# A minibinder for an AraC effector-binding domain

The surface covered by the binder in this study was made mostly of loops, with a short stretch of helix at one edge. It belonged to an AraC effector-binding domain-containing protein from Paenibacillus dendritiformis, and the binder was a helical protein of 91 residues.

Target sequence: MEGSIVTKGEFKIVGMGWTGPFSAAPAIPSLWQEFAERVNEIEYRIHPFQFVAASHDRPTDFTYYIGVEVSDWGQLPDGMIGLTIPTQRYARFTCTGPMAQVSDFYVRCFDWIRQEGYEKNNAVLGLESYDQRYHPAIDDPDRETNEFEIYIPLQS

Starting binder sequence: METDPEDPLDLAYLLREIRERVFEESGNPEDDRDFKNIARMLIDAYDNPELLDDLRRAFEDFIEDFDEDTREFFRRRFDRIIEILEELRRQ

Structure prediction before any mutation:
Amino acid sequence: MEGSIVTKGEFKIVGMGWTGPFSAAPAIPSLWQEFAERVNEIEYRIHPFQFVAASHDRPTDFTYYIGVEVSDWGQLPDGMIGLTIPTQRYARFTCTGPMAQVSDFYVRCFDWIRQEGYEKNNAVLGLESYDQRYHPAIDDPDRETNEFEIYIPLQS
Amino acid sequence: METDPEDPLDLAYLLREIRERVFEESGNPEDDRDFKNIARMLIDAYDNPELLDDLRRAFEDFIEDFDEDTREFFRRRFDRIIEILEELRRQ
């Protein structure tokens, strides 16, 4: 697993949030299904093939946001929220393979970060970027050629 | 049932239909890599309409070795995707 260092400038998303214990993570596929059915309610979506997930891990639970980038929040659909993601430096990783490997992808991402002398910023949302290479609500998760990016936020 | 040509979910399904037909008609992993390259060029041409002619040429080259019925299946979906993206750009 090899990363690259990138800075993403500030951007906005509109989407749905979910908070729960780590043991309840199997509920996340249903959240993707619900969001995909409602994404056309979002007014100012840009990048029409891209979805963004953002997460904040805490000791006992985590919050997971599923959304799309927008130029402006507009009128938020019922049950959706707007977020502004600040300018942040990330280690970016391209992950290829079936979704059953996602935990292993993250382990390898964290190993690369430590080996290269970087440190994860636990105070900032981590990101996942999905596009035509794999849509979590639509595509077969078991294909070896599925592909997406993980963004791990870095300390200065 | 409402069909909205600007619906981003419709774009994803159209791309999926092309990708799945590639898997059905080819056992070669390079064809899925070529599909992903076409899809990236499509995103680039959405941002930069000057690239549309290059995309169309690359798409025709990509589908050239499939049989005629499969090429027609791909062209119908590709044309629809382009149509939807052009409508989105005007908004």

Every structure and binding outcome below was predicted by computer, and none was measured. Each trial applied one or more mutations to the best design so far and was judged against it. The starting design had no reliably modelled position on the target.

## Binder helices 1 and 2

Trial 1 made Y13Q in the binder: a worse binder, by prediction. An aromatic ring in helix 1 gave way to a smaller, polar amide. Neither version docked convincingly, so no contact could account for the decline, and Y13 stayed.

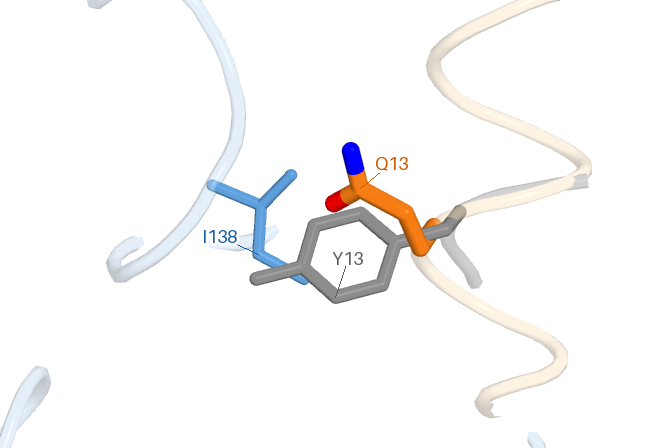
Y13Q is shown with target I138; in the close-ups, the old side chain is gray, the new one orange and target residues blue. The close-ups each come from a single predicted structure, whose polar contacts are dashed; only those that persist from model to model count as bonds in the text.

In trial 2, introducing R19L+D32Q was predicted to lower binding to the target. The pair removed a positive charge from helix 1 and a negative charge from helix 2. The binder still had no dependable placement, and the effects of the two mutations could not be separated. Both were dropped.

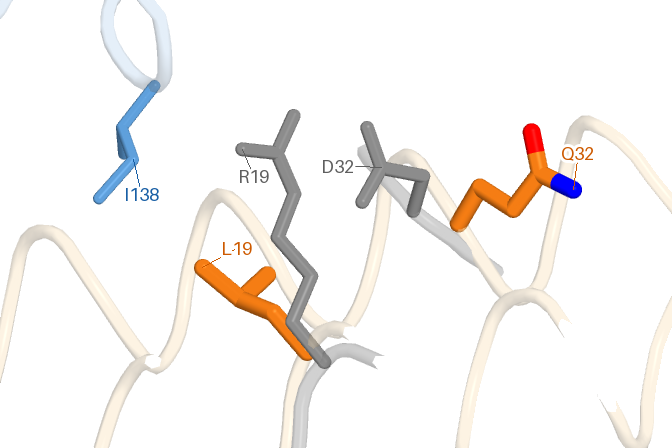
R19L+D32Q is shown with target I138, the old binder superimposed on the new pose.

In trial 3, F23M+K36R likely made a looser binder than the best design so far, according to the model. Methionine replaced a rigid ring in helix 1 with a flexible chain, while arginine preserved a positive charge in helix 2. With the docking unresolved, neither could be singled out, and neither was kept.

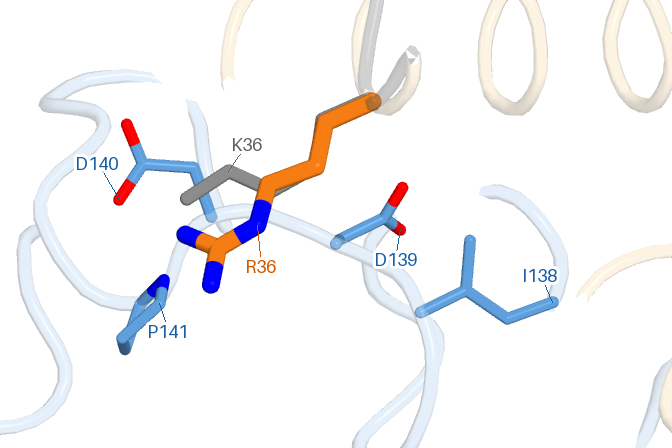
K36R is shown with target I138, D139, D140 and P141, the old binder superimposed on the new pose.

In trial 4, L15S+Y46R weakened predicted binding. Hydrophobic side chains in helices 1 and 2 became polar and charged, respectively. Losing nonpolar surface may have mattered, but there were no trustworthy contacts to confirm it, and the pair was discarded.

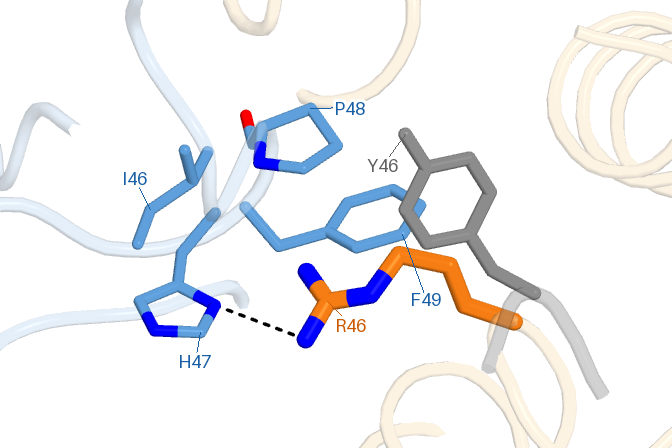
Y46R is shown with target I46, H47, P48 and F49.

## Nonpolar positions in binder helices 2 and 4

In trial 5, the L42I variant was expected to bind about as tightly as the best design so far. Isoleucine moved the branch point of this helix 2 side chain while preserving its size and hydrophobicity. The binding position remained uncertain, and leucine stayed.

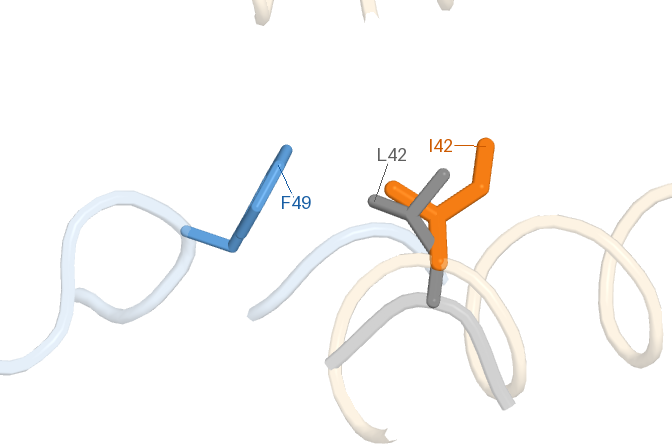
L42I is shown with target F49.

Trial 6 made I81A: little change in computed binding. The shortened side chain in helix 4 made no consistent contact with the target, and the original isoleucine had no reliable contacts for comparison. The starting design remained the best design so far.

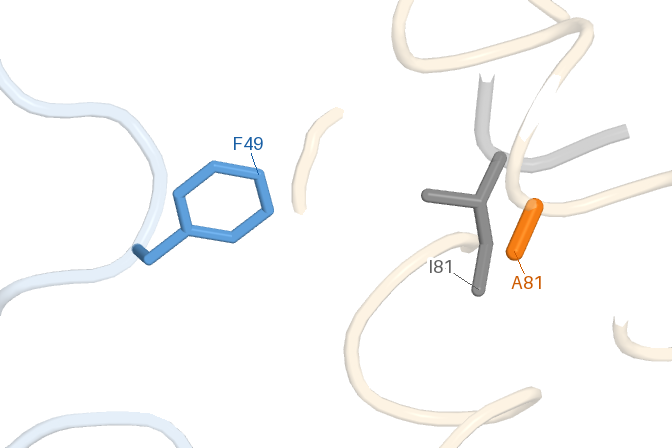
I81A is shown with target F49.

## The binder face opposite the target's loops

In trial 7, introducing R16S was predicted to raise binding to the target greatly. With arginine at this helix 1 position, the binder had never settled into a credible placement. It now did, with S16 resting against target I138 and hydrogen bonding to target D139.

Arginine might have seemed a natural partner for an aspartate, but its length probably kept the helix from approaching closely. Serine could offer a hydrogen bond while taking up very little room. R16S was carried forward.

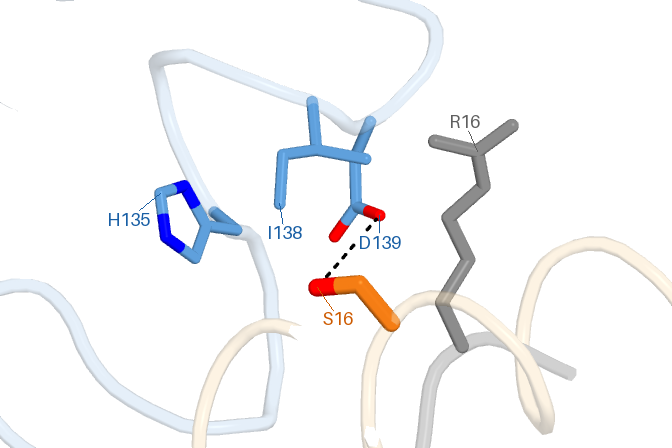
R16S is shown with target H135, I138 and D139.

In trial 8, D32E+A39G likely made the binder tighter, as modelled. Both mutated positions in helix 2 actually loosened their hold. D32 had lain against target T145 and hydrogen bonded to it, whereas E32 only grazed it. Likewise, A39 had pressed on target Q132, which G39 scarcely reached.

Elsewhere, binder A12 gained contact with target H135, and binder L15 with Q132. Binder R19 traded hydrogen bonds to target N146 and the R133 backbone for a bond to the Q132 backbone, and binder K36 lost its packing against R133. The benefit may have come from a small reseating of the helices, although neither mutation could be credited alone. Both were kept.

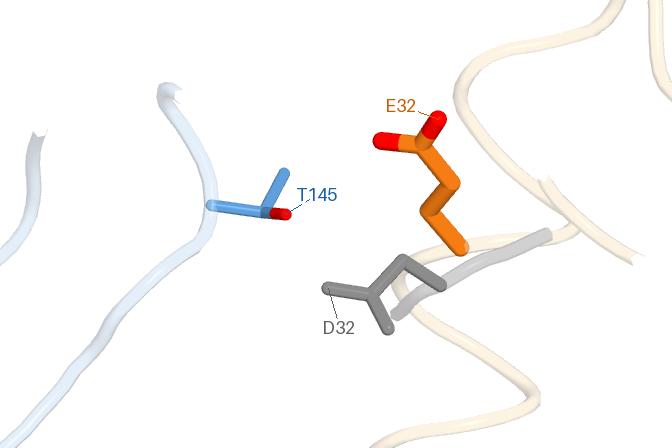
D32E is shown with target T145.

In trial 9, L15R sharply weakened predicted binding. Binder L15 had nestled against target F49 and Q132, and with arginine the complex lost its defined arrangement. A long, charged side chain was probably hard to bury where leucine had covered an aromatic ring. The earlier loss with L15S+Y46R agreed with a preference for nonpolar character here, without proving it. L15 was retained.

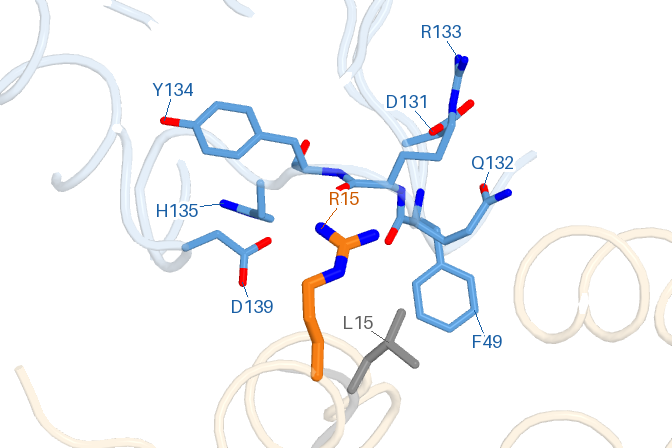
L15R is shown on the earlier design's pose, with target F49, the segment from D131 to H135, and D139.

In trial 10, the S16P variant was expected to bind far less tightly than the best design so far. Serine had touched target I138 and hydrogen bonded to D139, while the proline variant had no credible docking. Proline lacks both the hydroxyl and the backbone NH that helps hold a helix together. Together with the arginine result, this suggested that position 16 needed a compact residue compatible with a helix, preferably a hydrogen bond donor. Serine stayed.

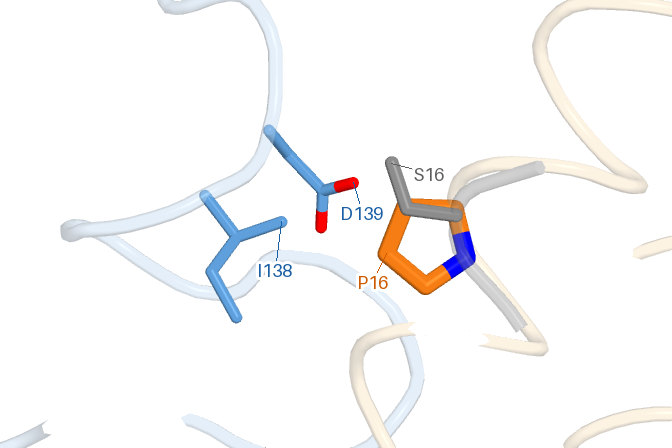
S16P is shown on the earlier design's pose, with target I138 and D139.

Trial 11 made F23L: a worse binder in the prediction. Both side chains lay against target R143, but only phenylalanine offered a flat aromatic face, which can interact favorably with an arginine. That may explain the preference, and it fitted the earlier decline with F23M+K36R.

Binder R19 also shifted its hydrogen bonding from the target's Q132 backbone to T145, N146 and the R133 backbone, while binder L15 and I43 lost contact with Q132. The mutation was dropped.

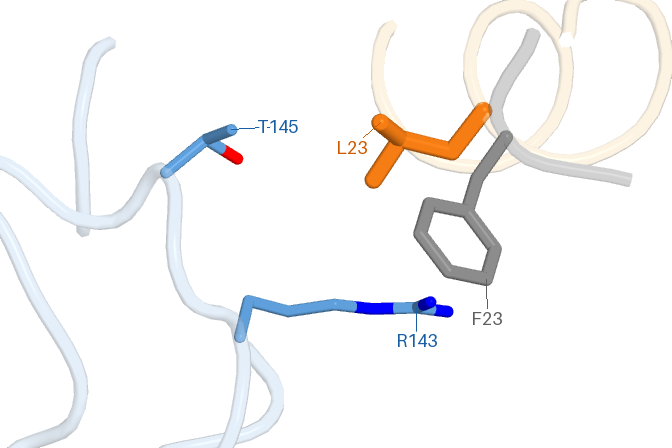
F23L is shown with target R143 and T145.

## Binder helix 2 between target F49 and T145

In trial 12, introducing L42R was predicted to lower binding substantially. Binder L42 had sat against target F49, and the arginine variant could no longer be placed reliably. As at position 15, a charge beside this ring appeared poorly tolerated. The nonpolar L42I had been neutral, although in a design that had yet to dock. L42 was retained.

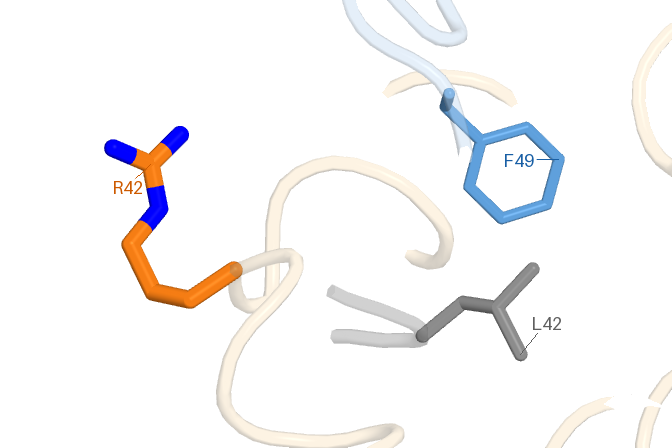
L42R is shown on the earlier design's pose, with target F49.

In trial 13, K36F likely gave a tighter binder, by the model's estimate. Binder K36 had contacted target T145, hydrogen bonded to its backbone and formed a salt bridge with target E147. F36 gave up those polar bonds but lay against both R133 and T145, and its backbone hydrogen bonded to Q132. A broad ring covering this patch was plausibly worth more than a flexible lysine's salt bridge, which water would compete with.

Binder R19 moved from the Q132 backbone to T145 and the R133 backbone, coming close to the like charge of target R143. Binder L15 and I43 left Q132. Much the same rearrangement had accompanied the unfavorable F23L, so it was unlikely to explain the gain. K36F was carried forward.

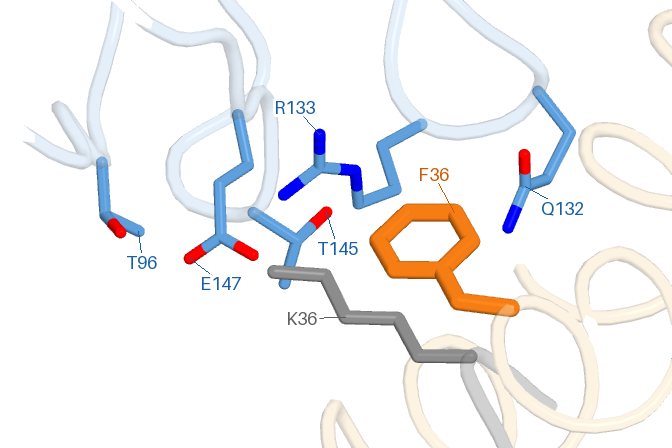
K36F is shown with target T96, Q132, R133, T145 and E147.

## The rim and center of the interface

In trial 14, D10N had essentially no effect on predicted binding. Neither aspartate nor asparagine at this helix 1 position made lasting contact with the target, which probably explained why removing the charge mattered so little. D10 stayed.

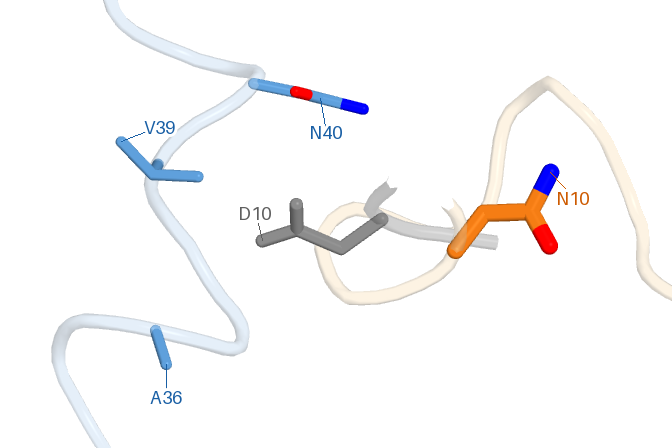
D10N is shown with target A36, V39 and N40.

In trial 15, the R33A variant was expected to bind about as tightly as the best design so far. Binder R33 had only brushed target T145, and alanine made no persistent contact. Binder F35 gained contact with target Q132, while binder E32 lost a salt bridge to target R143 and binder L85 left F49. These changes apparently balanced or mattered little, and the mutation was not adopted.

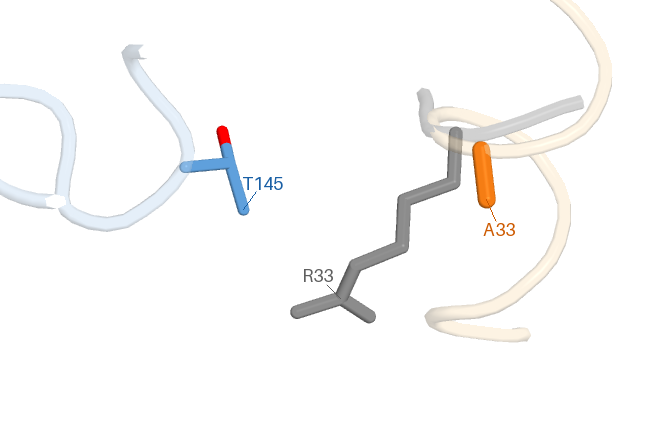
R33A is shown with target T145.

Trial 16 made I43A: a better binder, as computed. Alanine preserved the contact that isoleucine had made with target F49. In addition, binder F36 now packed against target Q132, and binder L88 in helix 4 reached target P48. Removing bulk probably let the neighboring surfaces fit more closely. I43A was kept.

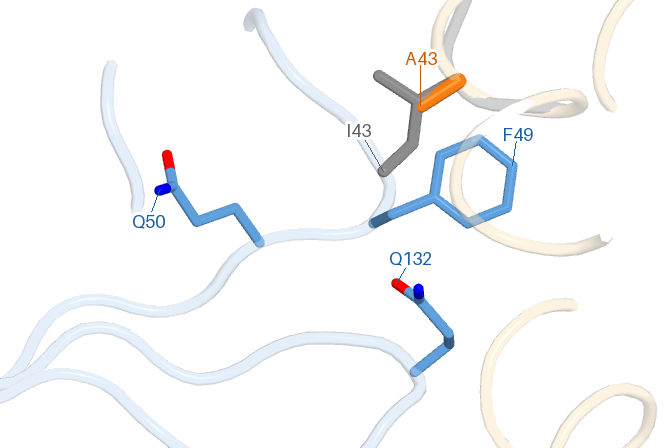
I43A is shown with target F49, Q50 and Q132.

## The interface as a whole

The best design overall carried R16S+D32E+K36F+A39G+I43A. It was predicted to bind far better than the starting design, through a confidently modelled interface.

Final binder sequence: METDPEDPLDLAYLLSEIRERVFEESGNPEDERDFFNIGRMLADAYDNPELLDDLRRAFEDFIEDFDEDTREFFRRRFDRIIEILEELRRQ

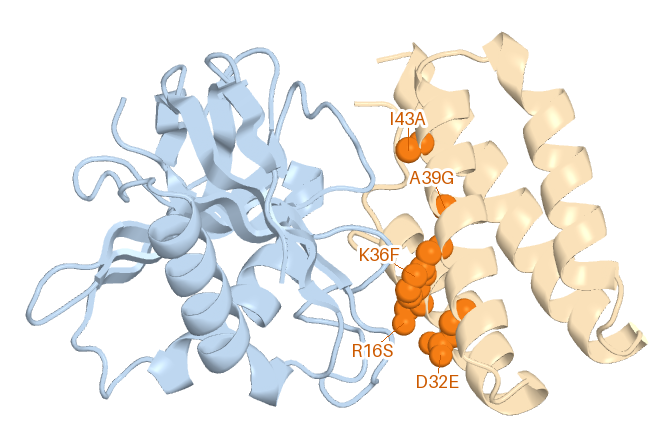
The final complex is shown with the target in pale blue, the binder in pale orange and side chains that differ from the start as orange spheres.

The predictions favored a nonpolar covering for target P48 and F49, supplied by binder L11, L15, L42, A43, Y46, L85 and L88. Leucine served well at positions 15 and 42, while position 43 did better with a small side chain. Binder P8 and L9 extended the interface onto the target helix at A36, E37 and N40, although neither was varied.

Against the target loops from Q132 to N146, the predictions favored a small hydrogen bond donor at binder position 16, facing D139, and aromatic rings at position 23, against R143, and position 36, against Q132, R133 and T145. Binder Y13 covered I138. Binder R19 formed a salt bridge with D139 and hydrogen bonds within the loops, and binder E20 and E32 paired with R143, though the separate value of these polar contacts was not established. E32 and G39 were supported only as a pair, and positions 10 and 33 appeared tolerant.

The predictions argued most strongly against arginine at binder positions 15 and 42 beside target F49, and against arginine or proline at position 16. Less strongly, they disfavored giving up the ring at position 23.